Substitutions in a nanobody directed at a Burkholderiaceae DNA alkylation repair protein

Target, a DNA alkylation repair protein from Burkholderiaceae: MNTWKDFVGDLMKIESLRLARDEAVENWGADIPTTLLFGRLGKSVAERFDEYSPEDRAYIFDTIERGMRSKSVDLKTFVATGLLESLYTQARGDDAFLTRMEVHLGSVSRAHLRDWGMWHQS

Starting binder, a nanobody (VHH): EVQLVESGGGLVQPGRSLTLSCAASGSIFHVLFMGWYRQAPGKQRELVAAIIAGSLIYADSVKGRFTISRDNAKNSIYLQMNSLRPEDTALYYCARVDSYNFWKEYWGQGTQVTVSS

The two are predicted to dock like this:
Amino acid sequence: MNTWKDFVGDLMKIESLRLARDEAVENWGADIPTTLLFGRLGKSVAERFDEYSPEDRAYIFDTIERGMRSKSVDLKTFVATGLLESLYTQARGDDAFLTRMEVHLGSVSRAHLRDWGMWHQS
Amino acid sequence: EVQLVESGGGLVQPGRSLTLSCAASGSIFHVLFMGWYRQAPGKQRELVAAIIAGSLIYADSVKGRFTISRDNAKNSIYLQMNSLRPEDTALYYCARVDSYNFWKEYWGQGTQVTVSS
């Protein structure tokens, strides 16, 4: 997985994420900045976390981790700063949700959010 | 609640310049995205210029003619529009996304720019 378009394409297998992408494009246009699109996807994952089947949830978080492990610096940055930080921001202040979500994070994703969260805790 | 107030629109002849301003009711230092969109009648909204994660983005149609800038002390961004063309005619909106505030999205009311001989 080397491009942000491939990554988004993989996530579009999940209906709620297709709807989130379509809404983002409707509201912000086809030229929506990529980081902003990724943030919208992260927000949708957080909002619908408990609605996913176990299979779909595992697929989503496995795809996120594959993006974080990409050789592409651009893709890793979009996943990290757009998707993951948006996802964490939705869970901020809800310890029960953070605990449930942490079970599904891959090691690179978890390390990013741990470092990012420590920076913003002050 | 964040409020965005655009100003600086107007009627100008082709080749002239305008500066649009967008004042925010709160700090823009930690804002993820702040920028300008435009919408002409019968067309979809399109990105013109933005500051996102500290980087600048321009639509291809405005590169070299338009410049976005920010003034953190005034909590404002500006769009300097040079060499205006009739196809730049649109309602120009300021938009903002706050990363720290649950990725909330804010839109201004818009300021009209009309480029006509």

The site comprised target helices bearing Trp28, Leu36, Gly39, Arg40 and the stretch from Glu85 to Arg92, together with a loop containing Asp31 and Pro33. The starting binder met it with all three complementarity-determining regions (CDRs) and part of its framework. Residues are numbered sequentially along each chain, not by an antibody scheme.

The structures and binding effects described here, however plausible, were computed rather than measured. Each design introduced substitutions into the best binder so far, called the parent.

1. With Phe33→Val, Trp103→Leu and Glu105→Gly introduced, predicted affinity fell sharply. In the parent, CDR1 Phe33 lay against target Trp28, Pro33 and Leu36. In CDR3, Trp103 covered a patch around target Gly39 and Ser86, while Glu105 hydrogen-bonded to target Trp28 and formed a salt bridge with target Arg40. The variant could not be placed reliably, perhaps because all three side chains had shrunk.

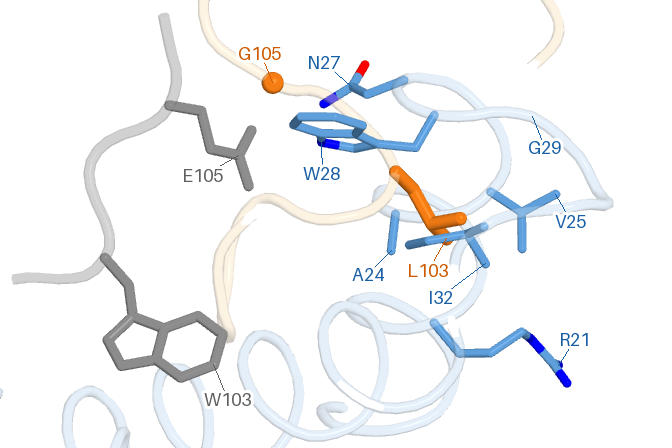
Trp103→Leu and Glu105→Gly overlaid on the parent's pose, with old side chains gray, new ones orange, and target residues, including Asn27 and Trp28, blue. Only one of the repeated predictions is pictured each time, with dashes for its possible hydrogen bonds; the text counts only contacts that most of the models share.

2. His30→Asn with Ser99→Arg was a predicted improvement on the parent. CDR1 position 30 made no lasting target contact in either form, and CDR3 position 99 only grazed target Thr89 before and after, so the contacts did not explain the gain. Both substitutions were carried forward.

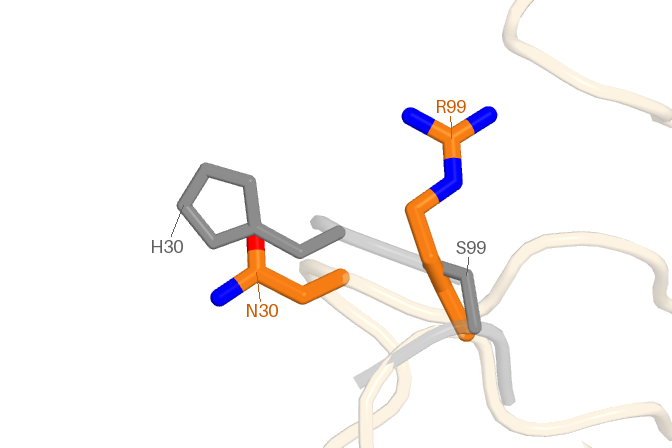
Ser99→Arg and His30→Asn, with no target residue near enough to draw.

3. Swapping in Phe33→Leu, Ile57→Tyr and Glu105→Phe left a much weaker predicted binder, with no dependable binding mode. Phenylalanine could not reproduce the polar bonds of Glu105, and tyrosine may have crowded target Pro33, where CDR2 Ile57 had rested. Design 2 remained the parent.

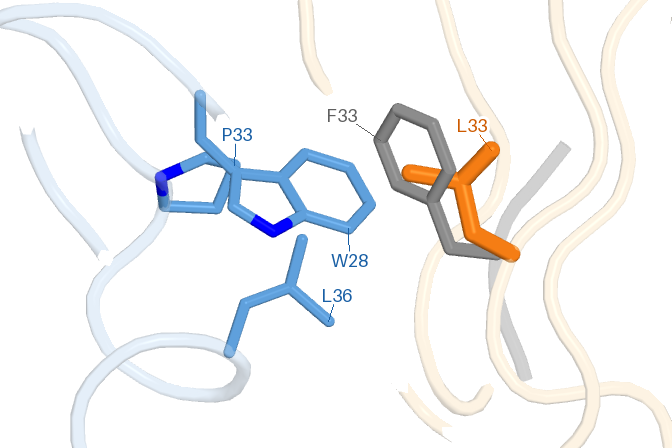
Phe33→Leu with target Trp28, Pro33 and Leu36.

4. With Val97→Ile and Arg99→Lys introduced, computed affinity fell. Ile97 kept the valine's contacts with target Trp28 and Leu36, and Lys99 gained a salt bridge to target Glu85. The contacts offered no clear cause, although the larger isoleucine may have fitted less comfortably.

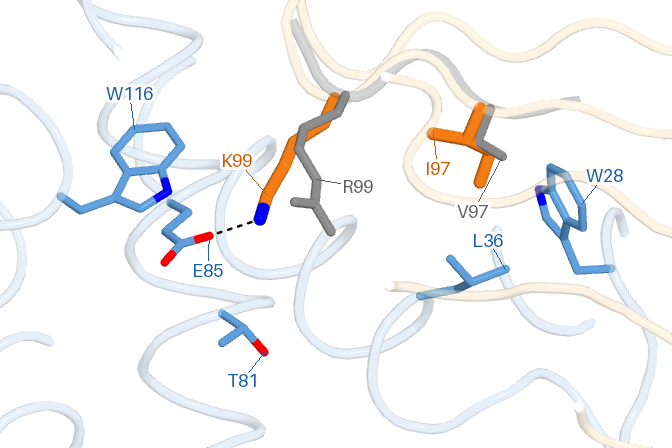
Arg99→Lys and Val97→Ile with target Trp28, Leu36 and Glu85.

5. Leu32→Gln, Ile57→Val and Tyr100→Arg together marked a large predicted regression. The original side chains had touched target Leu36, Pro33 and Trp116, respectively, and the Tyr100 backbone had bonded to target Arg92. No reliable complex emerged, possibly reflecting reduced hydrophobic contact and a positive charge placed near that arginine.

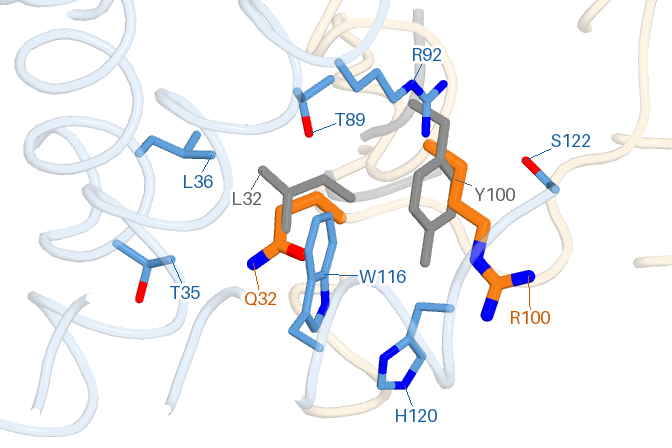
Tyr100→Arg and Leu32→Gln with target Leu36, Arg92 and Trp116.

6. Swapping in Leu32→Tyr and Glu105→Asp greatly weakened modelled binding and left the binder's position uncertain. Aspartate kept the charge but may have been too short to reach both target Trp28 and Arg40. The bulkier tyrosine beside target Leu36 could equally have contributed.

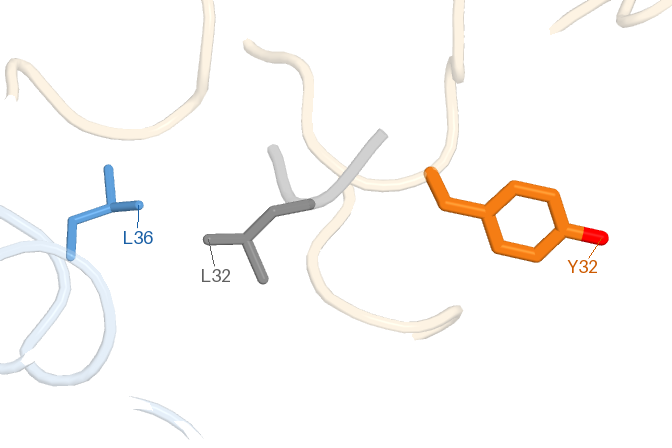
Leu32→Tyr overlaid on the parent's pose, with target Leu36.

7. With Leu32→Pro and Glu105→Leu introduced, expected affinity dropped steeply, and no trustworthy pose was found. Leucine could not pair with target Arg40 or accept a hydrogen bond from target Trp28, while proline may have distorted CDR1.

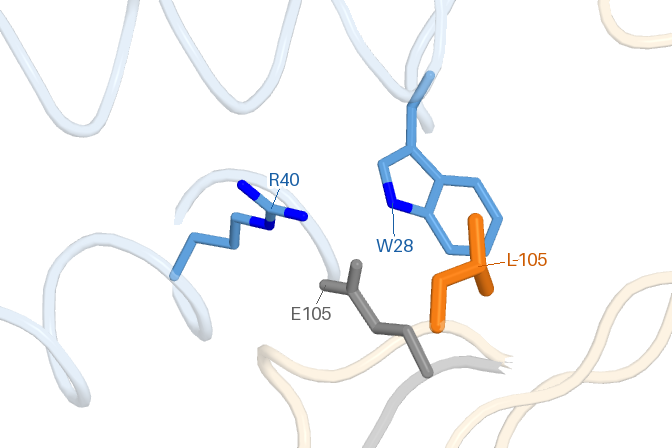
Glu105→Leu overlaid on the parent's pose, with target Trp28 and Arg40.

8. Phe102→His, Trp103→Thr and Glu105→Trp amounted to a major computed setback. Phe102 had leaned on target Gln90, next to the broad patch covered by Trp103. The new contacts were unresolved, but threonine probably covered little of that surface, and tryptophan at 105 lacked the glutamate's charge.

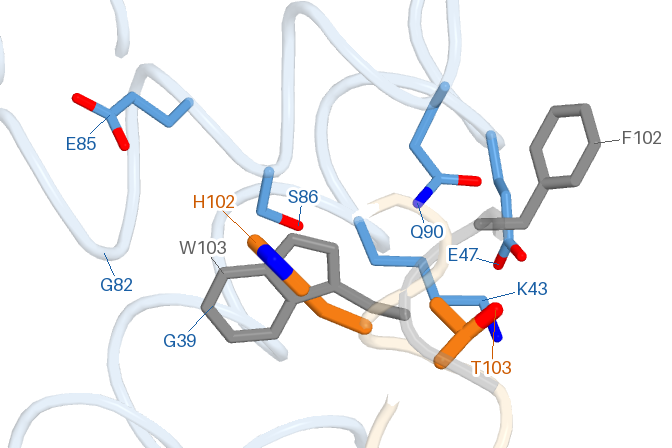
Trp103→Thr and Phe102→His overlaid on the parent's pose, with target Gly39, Ser86 and Gln90.

9. Swapping in Phe33→Ile, Phe102→Thr and Glu105→Met gave a far weaker predicted binder without a settled orientation. Two aromatic rings and the partner of target Arg40 disappeared at once, so their contributions could not be separated.

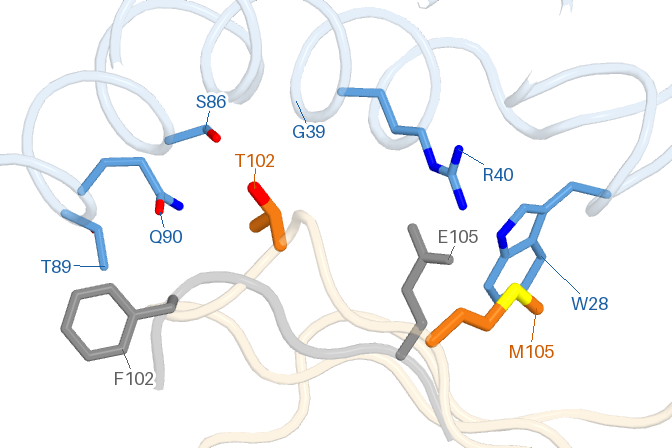
Phe102→Thr and Glu105→Met overlaid on the parent's pose, with target Trp28, Arg40 and Gln90.

10. With Val97→Met, Arg99→Leu and Tyr100→Asp introduced, modelled affinity fell markedly, and the interface was poorly defined. Methionine may have overfilled the space beside target Trp28 and Leu36, while aspartate had no ring to lay against target Trp116.

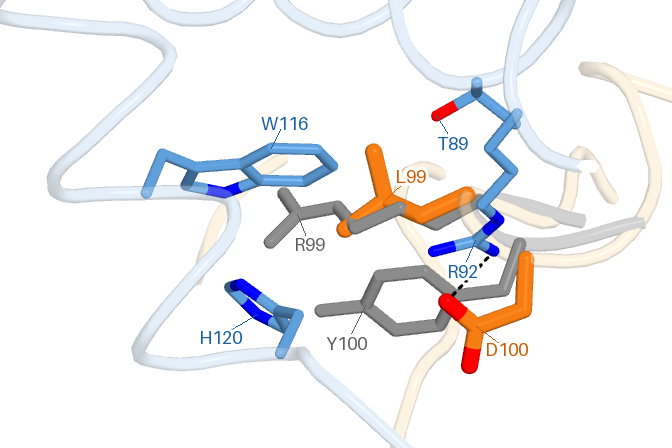
Tyr100→Asp and Arg99→Leu with target Thr89, Arg92 and Trp116.

11. Phe102→Gly with Trp103→Phe was a computed improvement on the parent. Gly102 gave up side-chain contact with target Gln90 but kept the backbone hydrogen bond. Phe103 still covered target Gly39, Gly82 and Ser86, exchanging target Leu36 and Thr89 for Glu85. Glycine's flexibility may have helped the loop settle, although neither substitution was tested alone. This design became the parent.

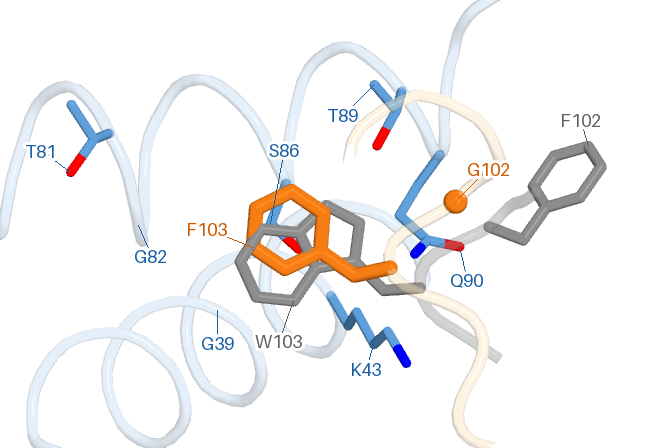
Trp103→Phe and Phe102→Gly with target Gly39, Gly82, Ser86 and Gln90.

12. Swapping in Phe103→Thr and Glu105→Gln left predicted binding much weaker, with no credible placement. Glutamine could still form hydrogen bonds but no salt bridge with target Arg40, and threonine removed the ring over target Gly39. Either loss may have mattered.

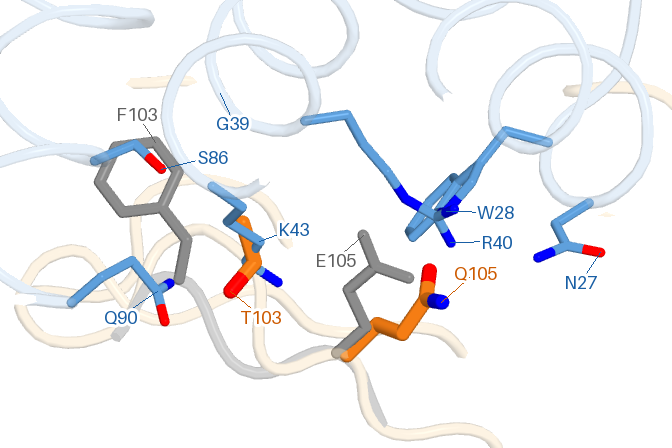
Phe103→Thr and Glu105→Gln overlaid on the parent's pose, with target Trp28, Gly39 and Arg40.

13. With Gly102→Ser and Phe103→Glu introduced, computed affinity fell sharply. Ser102 lost the backbone bond to target Gln90, Glu103 touched only target Lys43, and binder Leu32 came away from target Thr35 and Leu36. A carboxylate was probably ill suited to burial on a patch bordered by target Glu85.

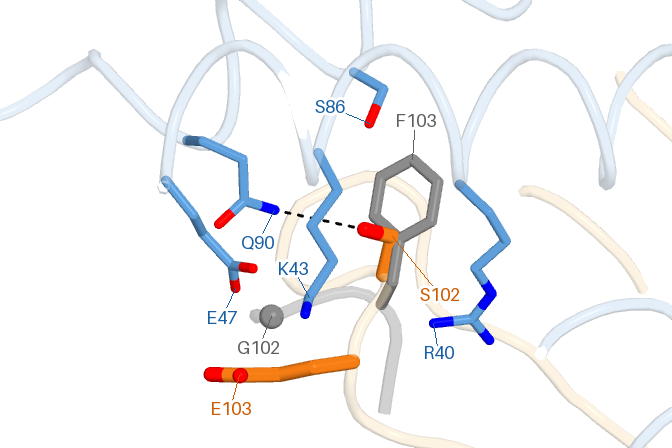
Phe103→Glu and Gly102→Ser, with the parent overlaid on the new pose near target Lys43, Ser86 and Gln90.

14. Asn101→Asp with Phe103→Tyr was a predicted regression. Position 101 still only brushed target Arg92. Tyr103 hydrogen-bonded to the backbone of target Thr81 but lost contact with target Gly82 and Glu85, while binder Glu105 gained packing against target Arg40. Accommodating the hydroxyl may have cost more than its bond returned, though the added charge could also have been responsible.

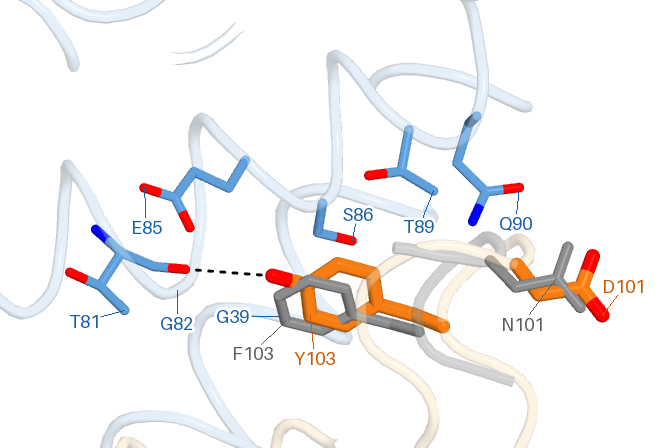
Phe103→Tyr and Asn101→Asp with target Gly39, Thr81 and Ser86.

15. Swapping in Ile52→Phe and Ile57→Trp produced a far weaker modelled binder that could not be positioned with confidence. In the parent's CDR2, Ile52 sat against target Pro33 and Leu36, and Ile57 skimmed that proline. Two large rings probably exceeded the available room.

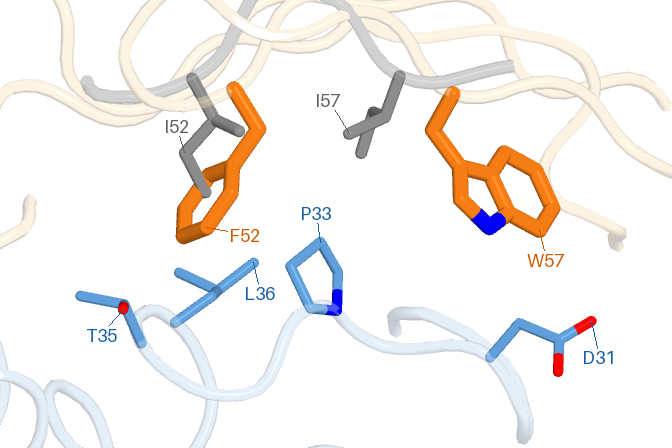
Ile52→Phe and Ile57→Trp with target Asp31, Pro33 and Leu36.

16. With Phe33→His and Tyr100→Arg introduced, expected affinity dropped greatly, and the geometry was indeterminate. The more polar histidine was probably a poor match for target Trp28, Pro33 and Leu36, and arginine again brought like charge near target Arg92.

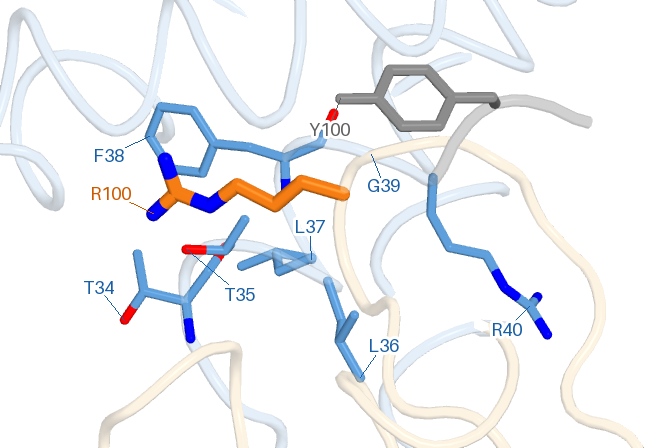
Tyr100→Arg overlaid on the parent's pose, with target Thr34 through Arg40.

17. Phe33→Leu with Tyr100→Trp was a computed step back from the parent. Trp100 kept the tyrosine's contacts and added target His120, but Leu33 no longer reached target Leu36, and neither did binder Leu32. Framework Tyr37 and Leu47 also lost their hydrogen bonds to target Trp28 and Asp31, respectively, suggesting that Phe33 had helped seat the surrounding interface.

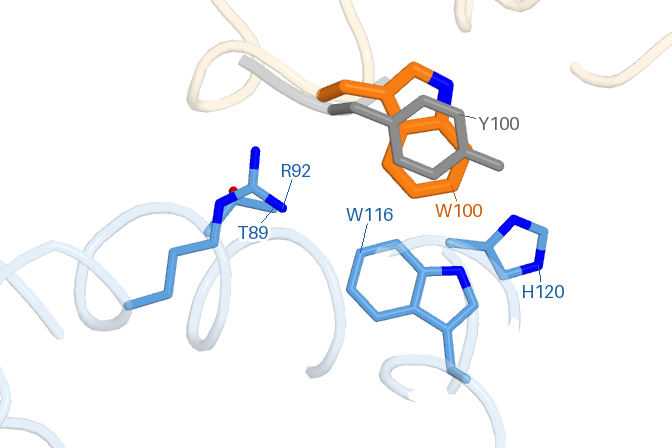
Tyr100→Trp with target Arg92, Trp116 and His120.

18. Swapping in Asn101→Lys, Phe103→Thr and Glu105→Met severely weakened predicted binding and yielded no convincing complex. As in design 12, the ring over target Gly39 and the charge facing target Arg40 were both removed. Lysine near target Arg92 may have added repulsion.

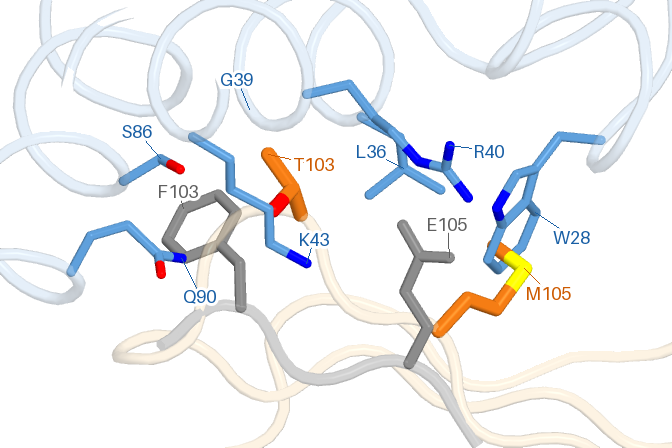
Phe103→Thr and Glu105→Met overlaid on the parent's pose, with target Trp28, Gly39 and Arg40.

19. With Arg99→Asn, Asn101→Glu and Phe103→Trp introduced, predicted affinity rose. Arg99 had formed a salt bridge with target Glu85 in this parent, whereas Asn99 nestled against target Ser86 and Thr89, hydrogen-bonding to the latter. Glu101 stayed peripheral. Trp103 kept target Gly39 and Ser86, traded target Gly82 and Glu85 for Leu36 and Lys43, and took over the backbone bond to target Gln90 from binder Gly102. The gains apparently outweighed the loss of packing by binder Leu32 and Tyr100, and all three substitutions were retained.

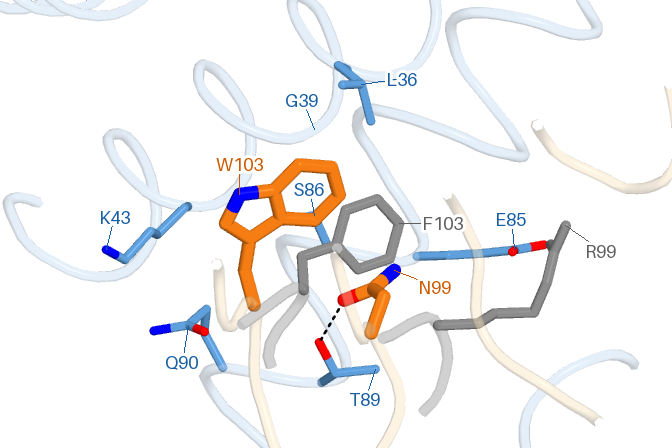
Phe103→Trp and Arg99→Asn with target Leu36, Lys43, Ser86 and Thr89.

Design 19 was the best overall, with a confidently modelled interface and far better predicted binding than the start. Its net substitutions were His30→Asn, Ser99→Asn, Asn101→Glu and Phe102→Gly.

Final binder: EVQLVESGGGLVQPGRSLTLSCAASGSIFNVLFMGWYRQAPGKQRELVAAIIAGSLIYADSVKGRFTISRDNAKNSIYLQMNSLRPEDTALYYCARVDNYEGWKEYWGQGTQVTVSS

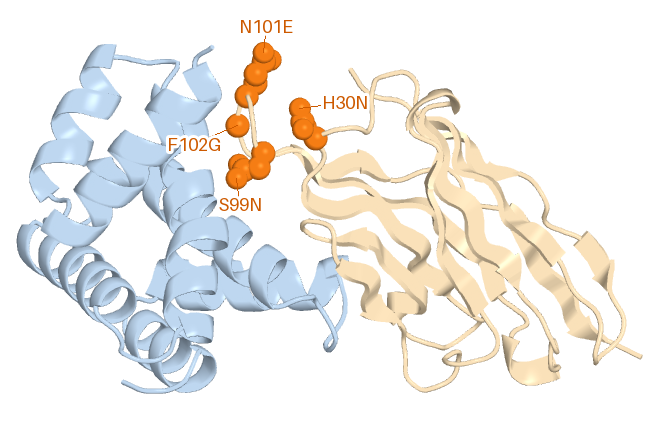
The whole final complex, with the target pale blue, the binder pale orange and side chains differing from the start as orange spheres.

The predictions favored a binder that enclosed target Trp28 with Phe33, Tyr37, Ala95, Val97, Glu105 and Trp107, and covered target Pro33 with Phe33 and the aliphatic Leu47, Ile52 and Ile57. Phenylalanine at 33 and glutamate at 105, which bridged target Trp28 and Arg40, appeared especially important. Every design replacing either fared worse, although neither was changed alone.

Elsewhere in CDR3, the predictions favored tryptophan or phenylalanine at 103, lying over target Gly39 and Ser86. Binder positions 100 and 102 ultimately bonded through their backbones, with tyrosine retained at the first and glycine sufficient at the second, while a small polar residue at 99 suited target Thr89. The changes to avoid, all judged in combination, were small or charged residues at 103, charges at 100, larger side chains at 97 and bulky aromatics in CDR2. An added salt bridge or hydrogen bond did not guarantee better predicted binding.